# Nanobody substitutions against a MoaD/ThiS family protein

The target is a MoaD/ThiS family protein: MATQIVMDHSGDMRHHFDPTDAHASAEARRRFETLIAAGFTAAVRMRPGDVRRLTAFDPHADETVFFPRLVGG

The starting nanobody, numbered sequentially along its chain: QVQLVESGGGLVQAGGSLRLSCAASGSVSSILITGWYRQAPGKERELVAAIEFIFGSIYYADSVKGRFTISRDNAKNTVYLQMNSLKPEDTAVYYCAAMTTTTFRLYWGQGTQVTVSS

Computed backbone of the complex, before any changes:
């Protein structure tokens, strides 16, 4: 099982899916693309304390987190 | 494990200012992003502002842009929300929330009441 975690207006919304199921993966890809188009930032954990930005859907990522539209500070 | 304690809420007249503080303790080095949520009676919770610790990026809800400023003091493990030009519509309980890199879960503070009188 894989998970997409969206930090949205209500908190951390979690979407679990089976990455080996073609329909579920297509839905997860669409969610990724929709969130990126809305300006969300996606990231994956490489190690504890080591998080990398993700610019394209990775069907093999265990956990992908999305932050709302972030602007440099 | 991260513990968050909010402070700085209160009663203020419209047009006034408040500064909220969110002091973090515990596994503070694991915090990825800290945000301020608010919830008014009978309304859904909303994310007001957030500051992300690794990439240095900031989010503001449209309803507060130009009036609210989020900032971080790393030495004190504290995130602030400076709220200017307050309106009665800003009346809510404000919650600090922090997400950790270990589980991508939000940890929540107890909330602090902000009341803006007309």
């Amino acid at each position: 099982m894989a998970t997409q975690i969206v930090m949205d207006h209500s908190g951390d919304m979690r979407h679990h899916f089976d990455p080996t199921d073609a329909h579920a993966s297509a839905e997860a890809r669409r969610r990724f693309e929709t969130l990126i188009a809305a300006g969300f930032t996606a990231a994956v954990r490489m190690r504890p304390g080591d998080v990398r930005r993700l610019t394209a859907f990775d069907p093999h990522a265990d956990e992908t987190v999305f932050f709302p539209r972030l602007v440099g500070g | 494990q991260v513990q968050l304690v909010e402070s700085g809420g209160g009663l203020v007249q419209a047009g006034g200012s408040l500064r909220l503080s969110c002091a973090a303790s515990g596994s503070v080095s694991s915090i990825l992003i800290t945000g301020w949520y608010r919830q008014a009676p009978g309304k859904e919770r909303e994310l007001v502002a957030a500051i992300e610790f690794i990439f240095g990026s900031i989010y503001y809800a449209d309803s507060v842009k130009g009036r609210f400023t989020i900032s971080r003091d790393n030495a004190k493990n504290t995130v602030y929300l400076q709220m200017n030009s307050l309106k009665p519509e800003d009346t809510a309980v404000y919650y600090c929330a922090a997400m950790t890199t270990t589980t991508f879960r939000l940890y929540w503070g107890q909330g602090t009441q902000v009341t803006v009188s007309s």

All structures and outcomes here are computed predictions, not experimental measurements.

## Round 1: I54V

I54V ranks about level with the starting design, which remains the baseline. This CDR2 residue rests against target V51, and valine keeps the contact, so isoleucine's extra methylene appears dispensable.

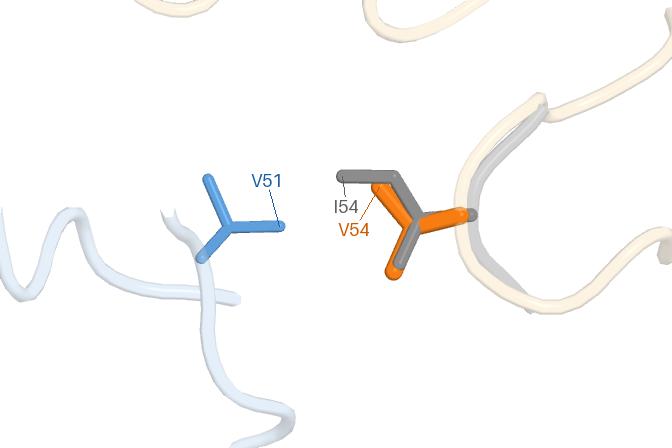
I54V beside target V51, with the old side chain in gray, the new one in orange and target residues in blue. Dashes in these pictures mark polar contacts in a single prediction; the discussion ignores those that don't recur across predictions.

## Round 2: I33E, A50T, T103F

The design with I33E, A50T and T103F scores far below the baseline and is dropped. No reliable binding arrangement emerges. In the baseline, CDR1's I33 lies against target M7 and F67, CDR2's A50 grazes M7, and CDR3's T103 makes a backbone hydrogen bond to target R14. A carboxylate against that hydrophobic pair is a plausible culprit, though it is not tested alone.

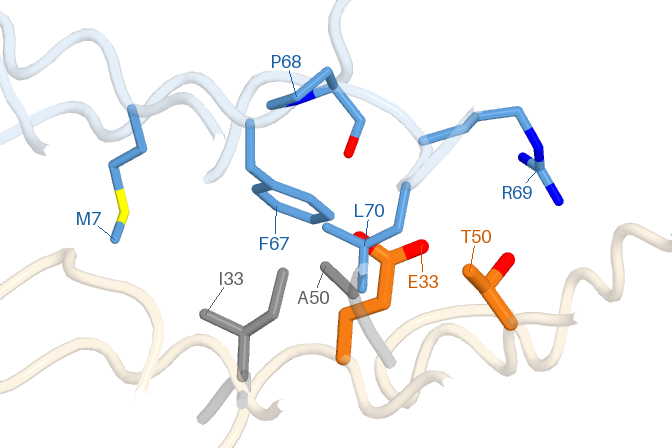
I33E and A50T near target M7, F67, P68, R69 and L70.

## Round 3: T101S

T101S leaves the ranking essentially unchanged, and the baseline stays. In CDR3, serine preserves the backbone hydrogen bond to target R45 but loses the bond to the backbone of target G49, at no evident cost.

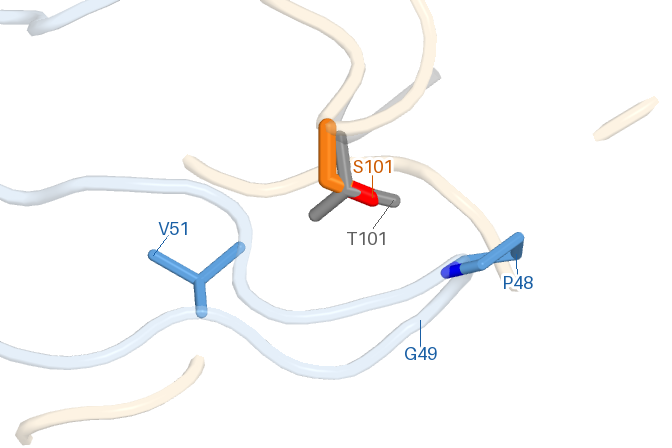
T101S near target P48, G49 and V51.

## Round 4: L32A, A50L, I54Q

Together, L32A, A50L and I54Q are predicted to bind worse and are set aside. Alanine in CDR1 gives up L32's contacts with target V51 and F67. L50 reaches target M7 and P68, while framework L47 loses M7, and Q54 hydrogen-bonds to target D50 and the V51 backbone. Lost hydrophobic cover at 32 or crowding at 50 could outweigh the new bonds.

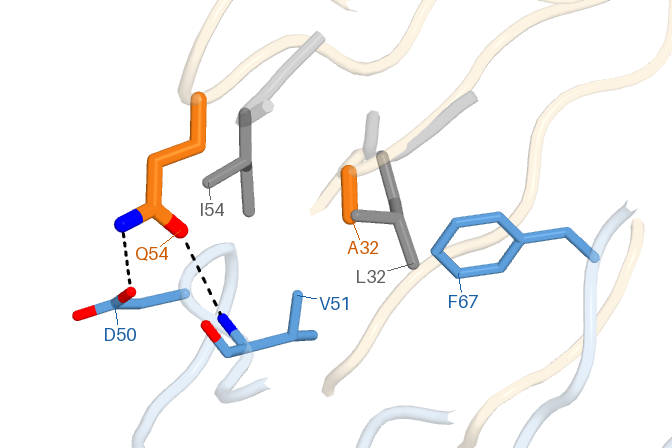
I54Q and L32A near target D50, V51 and F67.

## Round 5: F55W, I58W, R105E

The predicted effect of F55W, I58W and R105E is neutral, so none is kept. In CDR2, W55 meets target V51, R52 and R53, where phenylalanine had no lasting contact. W58 retains the main-chain hydrogen bond with target V71 and also leans on V71 and G72. In CDR3, E105 removes a like-charge pairing with target R14 but only brushes it. More contact surface brings no net gain here.

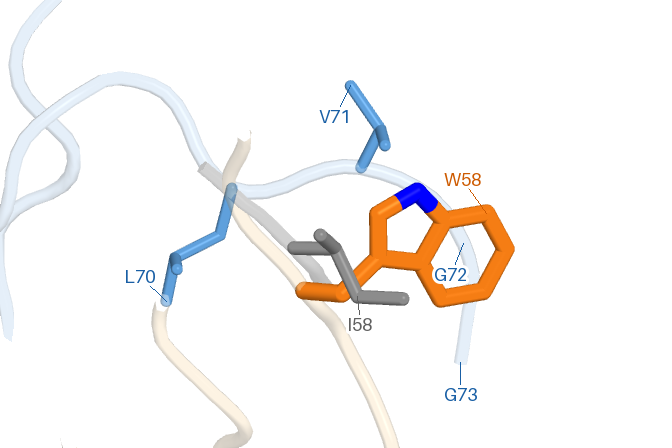
I58W beside target L70, V71, G72 and G73.

## Round 6: T102S

T102S scores on a par with the baseline and is not retained. This CDR3 position loses its backbone hydrogen bond to target R45, and neighboring T101 loses its bond to target G49. These bonds at the loop tip seem to contribute little.

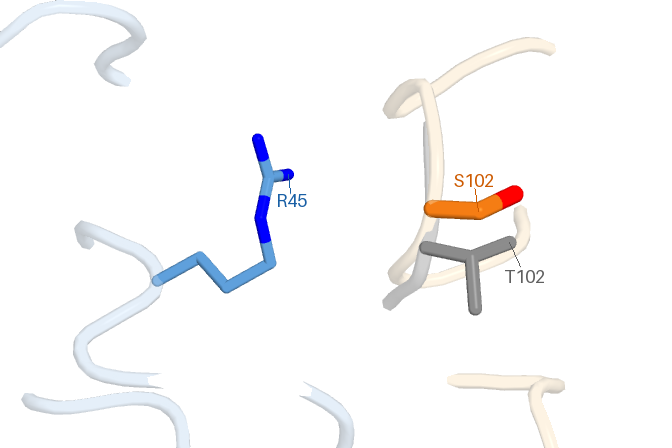
T102S beside target R45.

## Round 7: L32Y, I54Q, T101W

With L32Y, I54Q and T101W, the design ranks about the same, and the baseline holds. Y32 still covers target V51 and F67, and Q54 again bonds to target D50 and the V51 backbone. W101 trades the hydrogen bond to target G49 for packing along R45, P48 and G49. Glutamine's tolerance here suggests that round 4 suffered more from L32A or A50L.

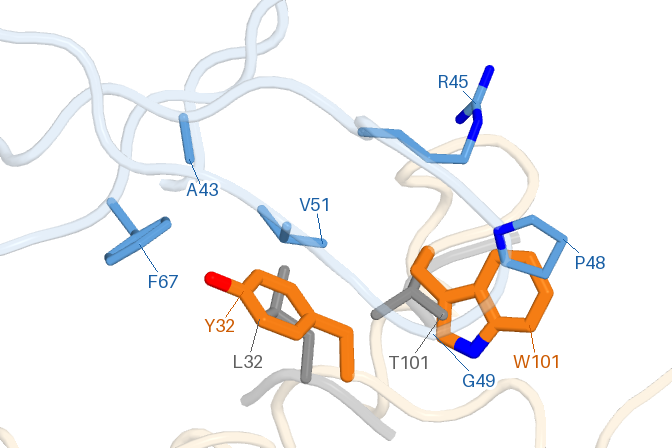
T101W and L32Y near target A43, R45, P48, G49, V51 and F67.

## Round 8: I58V, M99N, R105D

I58V, M99N and R105D rank far lower and are discarded. The complex cannot be modelled with confidence. In the baseline, I58 bonds to target V71 through the main chain, CDR3's M99 contacts target V65, and R105 sits near target R14. Putting a short polar amide against a valine may be the costly step, but the three effects cannot be separated.

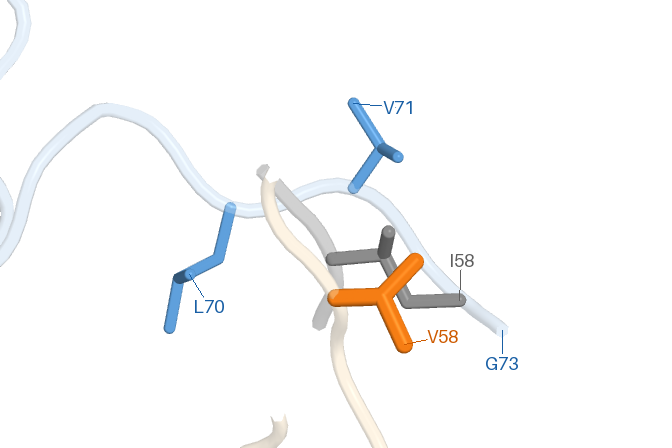
I58V near target L70, V71 and G73.

## Round 9: F55V

F55V makes no appreciable difference to predicted binding and is not adopted. Valine picks up the target's terminal G73, whereas phenylalanine had no consistent partner. Together with round 5, this suggests a permissive position.

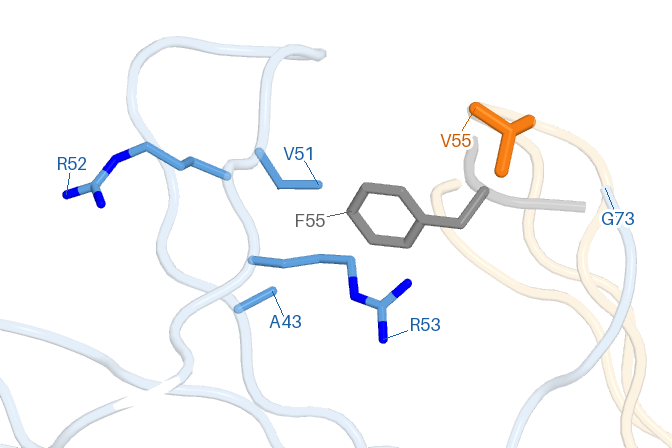
F55V near target A43, V51, R52, R53 and G73.

## Round 10: F104T

F104T is predicted to bind far worse and is rejected. No dependable pose remains. In the baseline, this CDR3 ring nestles among target I5, R45, V51, E63 and V65, while its backbone hydrogen-bonds to target R14. Threonine is probably too small and polar to fill that pocket, marking F104 as an anchor.

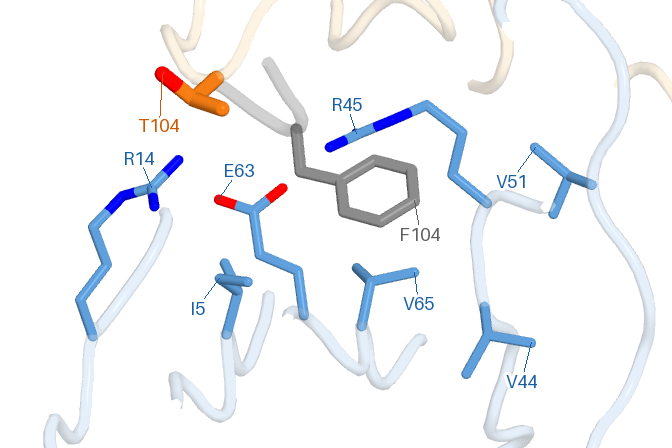
F104T, laid onto the earlier design's pose, among target I5, R14, V44, R45, V51, E63 and V65.

## Round 11: I33T

The predicted effect of I33T is negative, so isoleucine stays. Threonine still touches target M7 and F67, but offers them less hydrocarbon and a hydroxyl that is probably poorly satisfied. Elsewhere, binder E52 loses target L70 and T101 loses its bond to target G49.

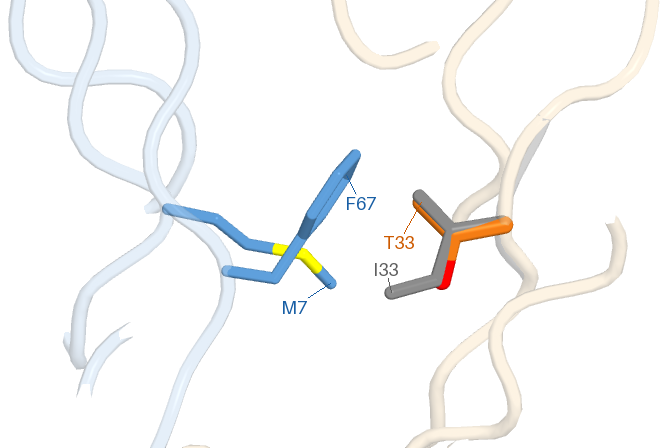
I33T against target M7 and F67.

## Round 12: I54V, I58T, T101S

Combining I54V, I58T and T101S gives a design that ranks higher and becomes the baseline. V54 no longer holds target V51, and T58 keeps the main-chain bond with target V71. S101 bonds to target R45 and the G49 backbone and now also sits against G49. I54V and T101S were each neutral alone, which points to I58T or to the combination, but the contacts do not settle it.

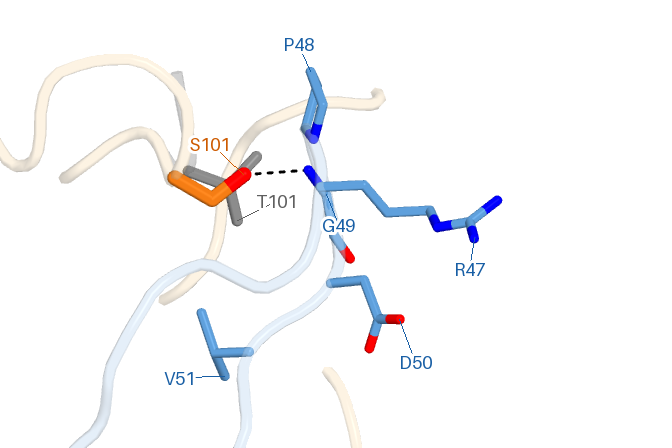
T101S near target R47, P48, G49, D50 and V51.

## Round 13: L106M

L106M scores above the baseline and is carried forward. In CDR3, methionine lies over target G11 and D12, as leucine did. Framework Y37 loses target G11, and binder R105 is no longer close to target R14. The flexible, unbranched side chain may fit this surface better, and eased charge repulsion may help.

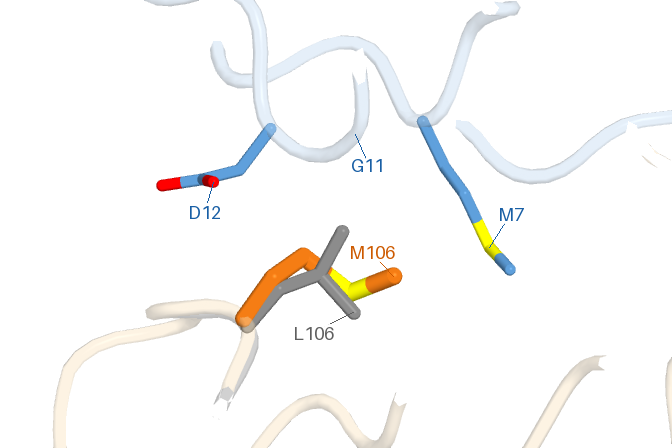
L106M near target M7, G11 and D12.

## Round 14: I33L, Y59H, F104W

The set I33L, Y59H and F104W ranks far lower, leaving the baseline in place. L33 and W104 keep their predecessors' target partners. In CDR2, H59 stays on target P68 but replaces tyrosine's packing against R69 with a hydrogen bond to its backbone. These modest changes do not explain so large a drop, although a poorer fit at 33 or 104 is possible.

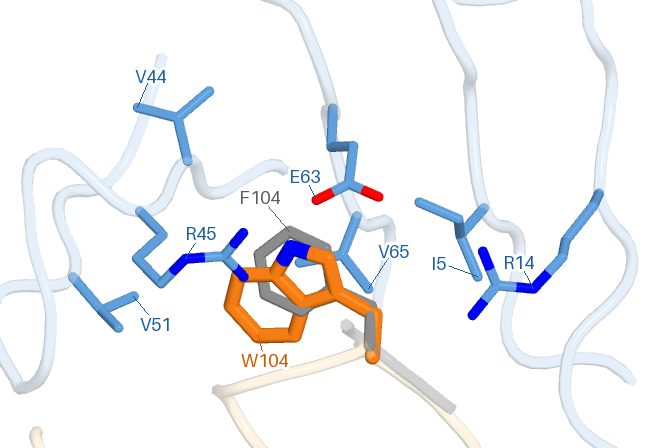
F104W among target I5, R14, V44, R45, V51, E63 and V65.

## Round 15: I33A, Y59D, T102I

I33A, Y59D and T102I have a strongly negative predicted effect and are dropped. A33 still meets target M7 and F67, D59 still meets P68 and R69, and I102 keeps the backbone bond to R45. However, binder L47 loses target M7, and S57 loses its hydrogen bonds to target R53 and G72. The smaller side chains at 33 and 59 probably cover the same partners less well.

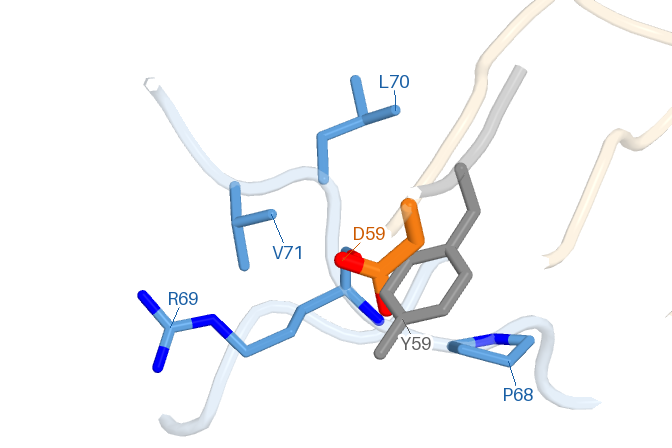
Y59D near target P68, R69, L70 and V71.

## Round 16: E52L

E52L is predicted to bind better and joins the baseline. The CDR2 glutamate lay against target L70; leucine keeps that contact and adds F67, while binder L32 gains target D50. The likely benefit comes from replacing a charge beside a hydrophobic patch with a side chain that can bury itself there.

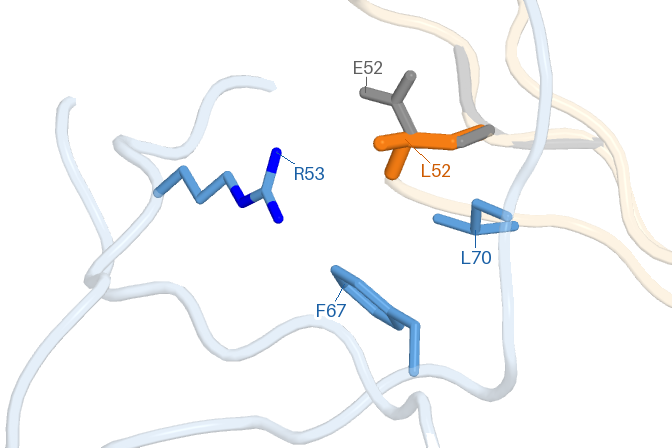
E52L near target R53, F67 and L70.

## Round 17: I31V, L32I, T103R

The design carrying I31V, L32I and T103R ranks higher and takes over as the baseline. In CDR1, V31 only skims target G49, as isoleucine did, while I32 keeps target V51 and F67 and exchanges D50 for G49. R103 preserves the backbone bond to target R14 and adds a salt bridge with E63. Binder F104 also gains target V44 and V51. The charge pair is an attractive explanation, but no variant isolates it.

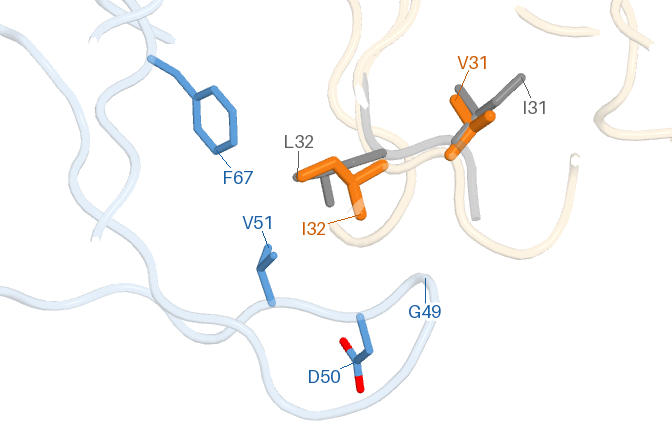
L32I and I31V near target G49, D50, V51 and F67.

## Round 18: S29K, Y59F, M99V

S29K, Y59F and M99V score far below the baseline and are not kept. The prediction settles on no trustworthy complex. Previously, CDR1's S29 lightly touched target P48 and G49, Y59 rested on target P68, and M99 reached target V65. As in round 8, shortening residue 99 accompanies loss of the pose, hinting that methionine's reach matters, though the other substitutions may contribute.

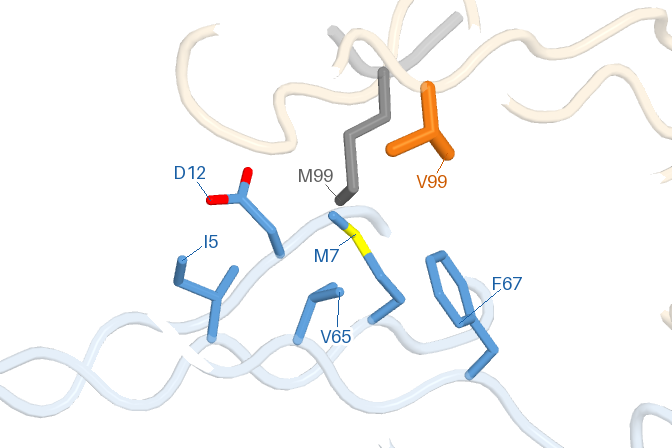
M99V near target I5, M7, D12, V65 and F67.

## Round 19: L52P, T58A, S101R

With L52P, T58A and S101R, predicted binding is worse, and the baseline stands. P52 keeps target L70 but loses F67, and A58 no longer bonds to target V71. R101 retains serine's hydrogen bonds, while binder I32 loses target G49 and V51. Alanine has the same backbone groups as threonine, so the missing bond suggests that CDR2 shifts, perhaps because of the proline.

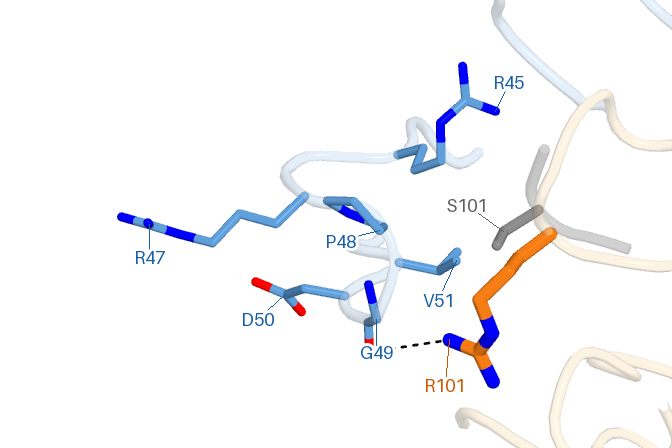
S101R near target R45, R47, P48, G49, D50 and V51.

## The resulting design

The best design is the one from round 17. It ranks far higher than the start, has a confidently predicted interface, and carries I31V, L32I, E52L, I54V, I58T, T101S, T103R and L106M.

Its sequence is: QVQLVESGGGLVQAGGSLRLSCAASGSVSSVIITGWYRQAPGKERELVAAILFVFGSTYYADSVKGRFTISRDNAKNTVYLQMNSLKPEDTAVYYCAAMTSTRFRMYWGQGTQVTVSS

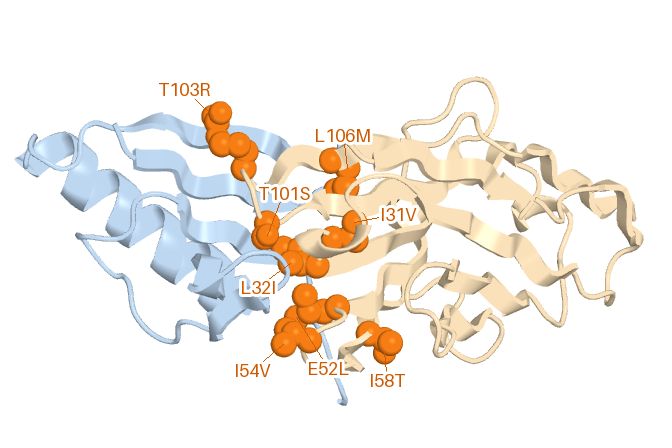
The whole final complex, with the target in pale blue, the binder in pale orange and side chains that differ from the start as orange spheres.

## What this target wants from a binder

The predictions favor hydrophobic coverage of the target's strands. Binder F104 fills the pocket lined by target I5, V44, R45, V51, E63 and V65. Binder I33 covers target M7 and F67, and L52 spans F67 and L70. Single substitutions support all three choices. Combined substitutions suggest keeping a sizable side chain at binder 32 against target V51 and F67, methionine at 99 against V65, and tyrosine at 59 against P68.

Around this core, the predictions favor methionine at binder 106 over target G11 and D12 and, less certainly, arginine at 103 opposite target E63 and threonine at 58, whose main chain pairs with target V71. Framework Y37, L47 and W108 complete the surface, contacting target residues from M7 to G11, with L47 also reaching P68.

Binder positions 54, 55, 101 and 102 look tolerant, and added bulk at 55 or 101 shows no predicted benefit. The changes to avoid are small polar residues at 33 or 104, a return to glutamate at 52, and probably proline at 52 or a shorter side chain at 99.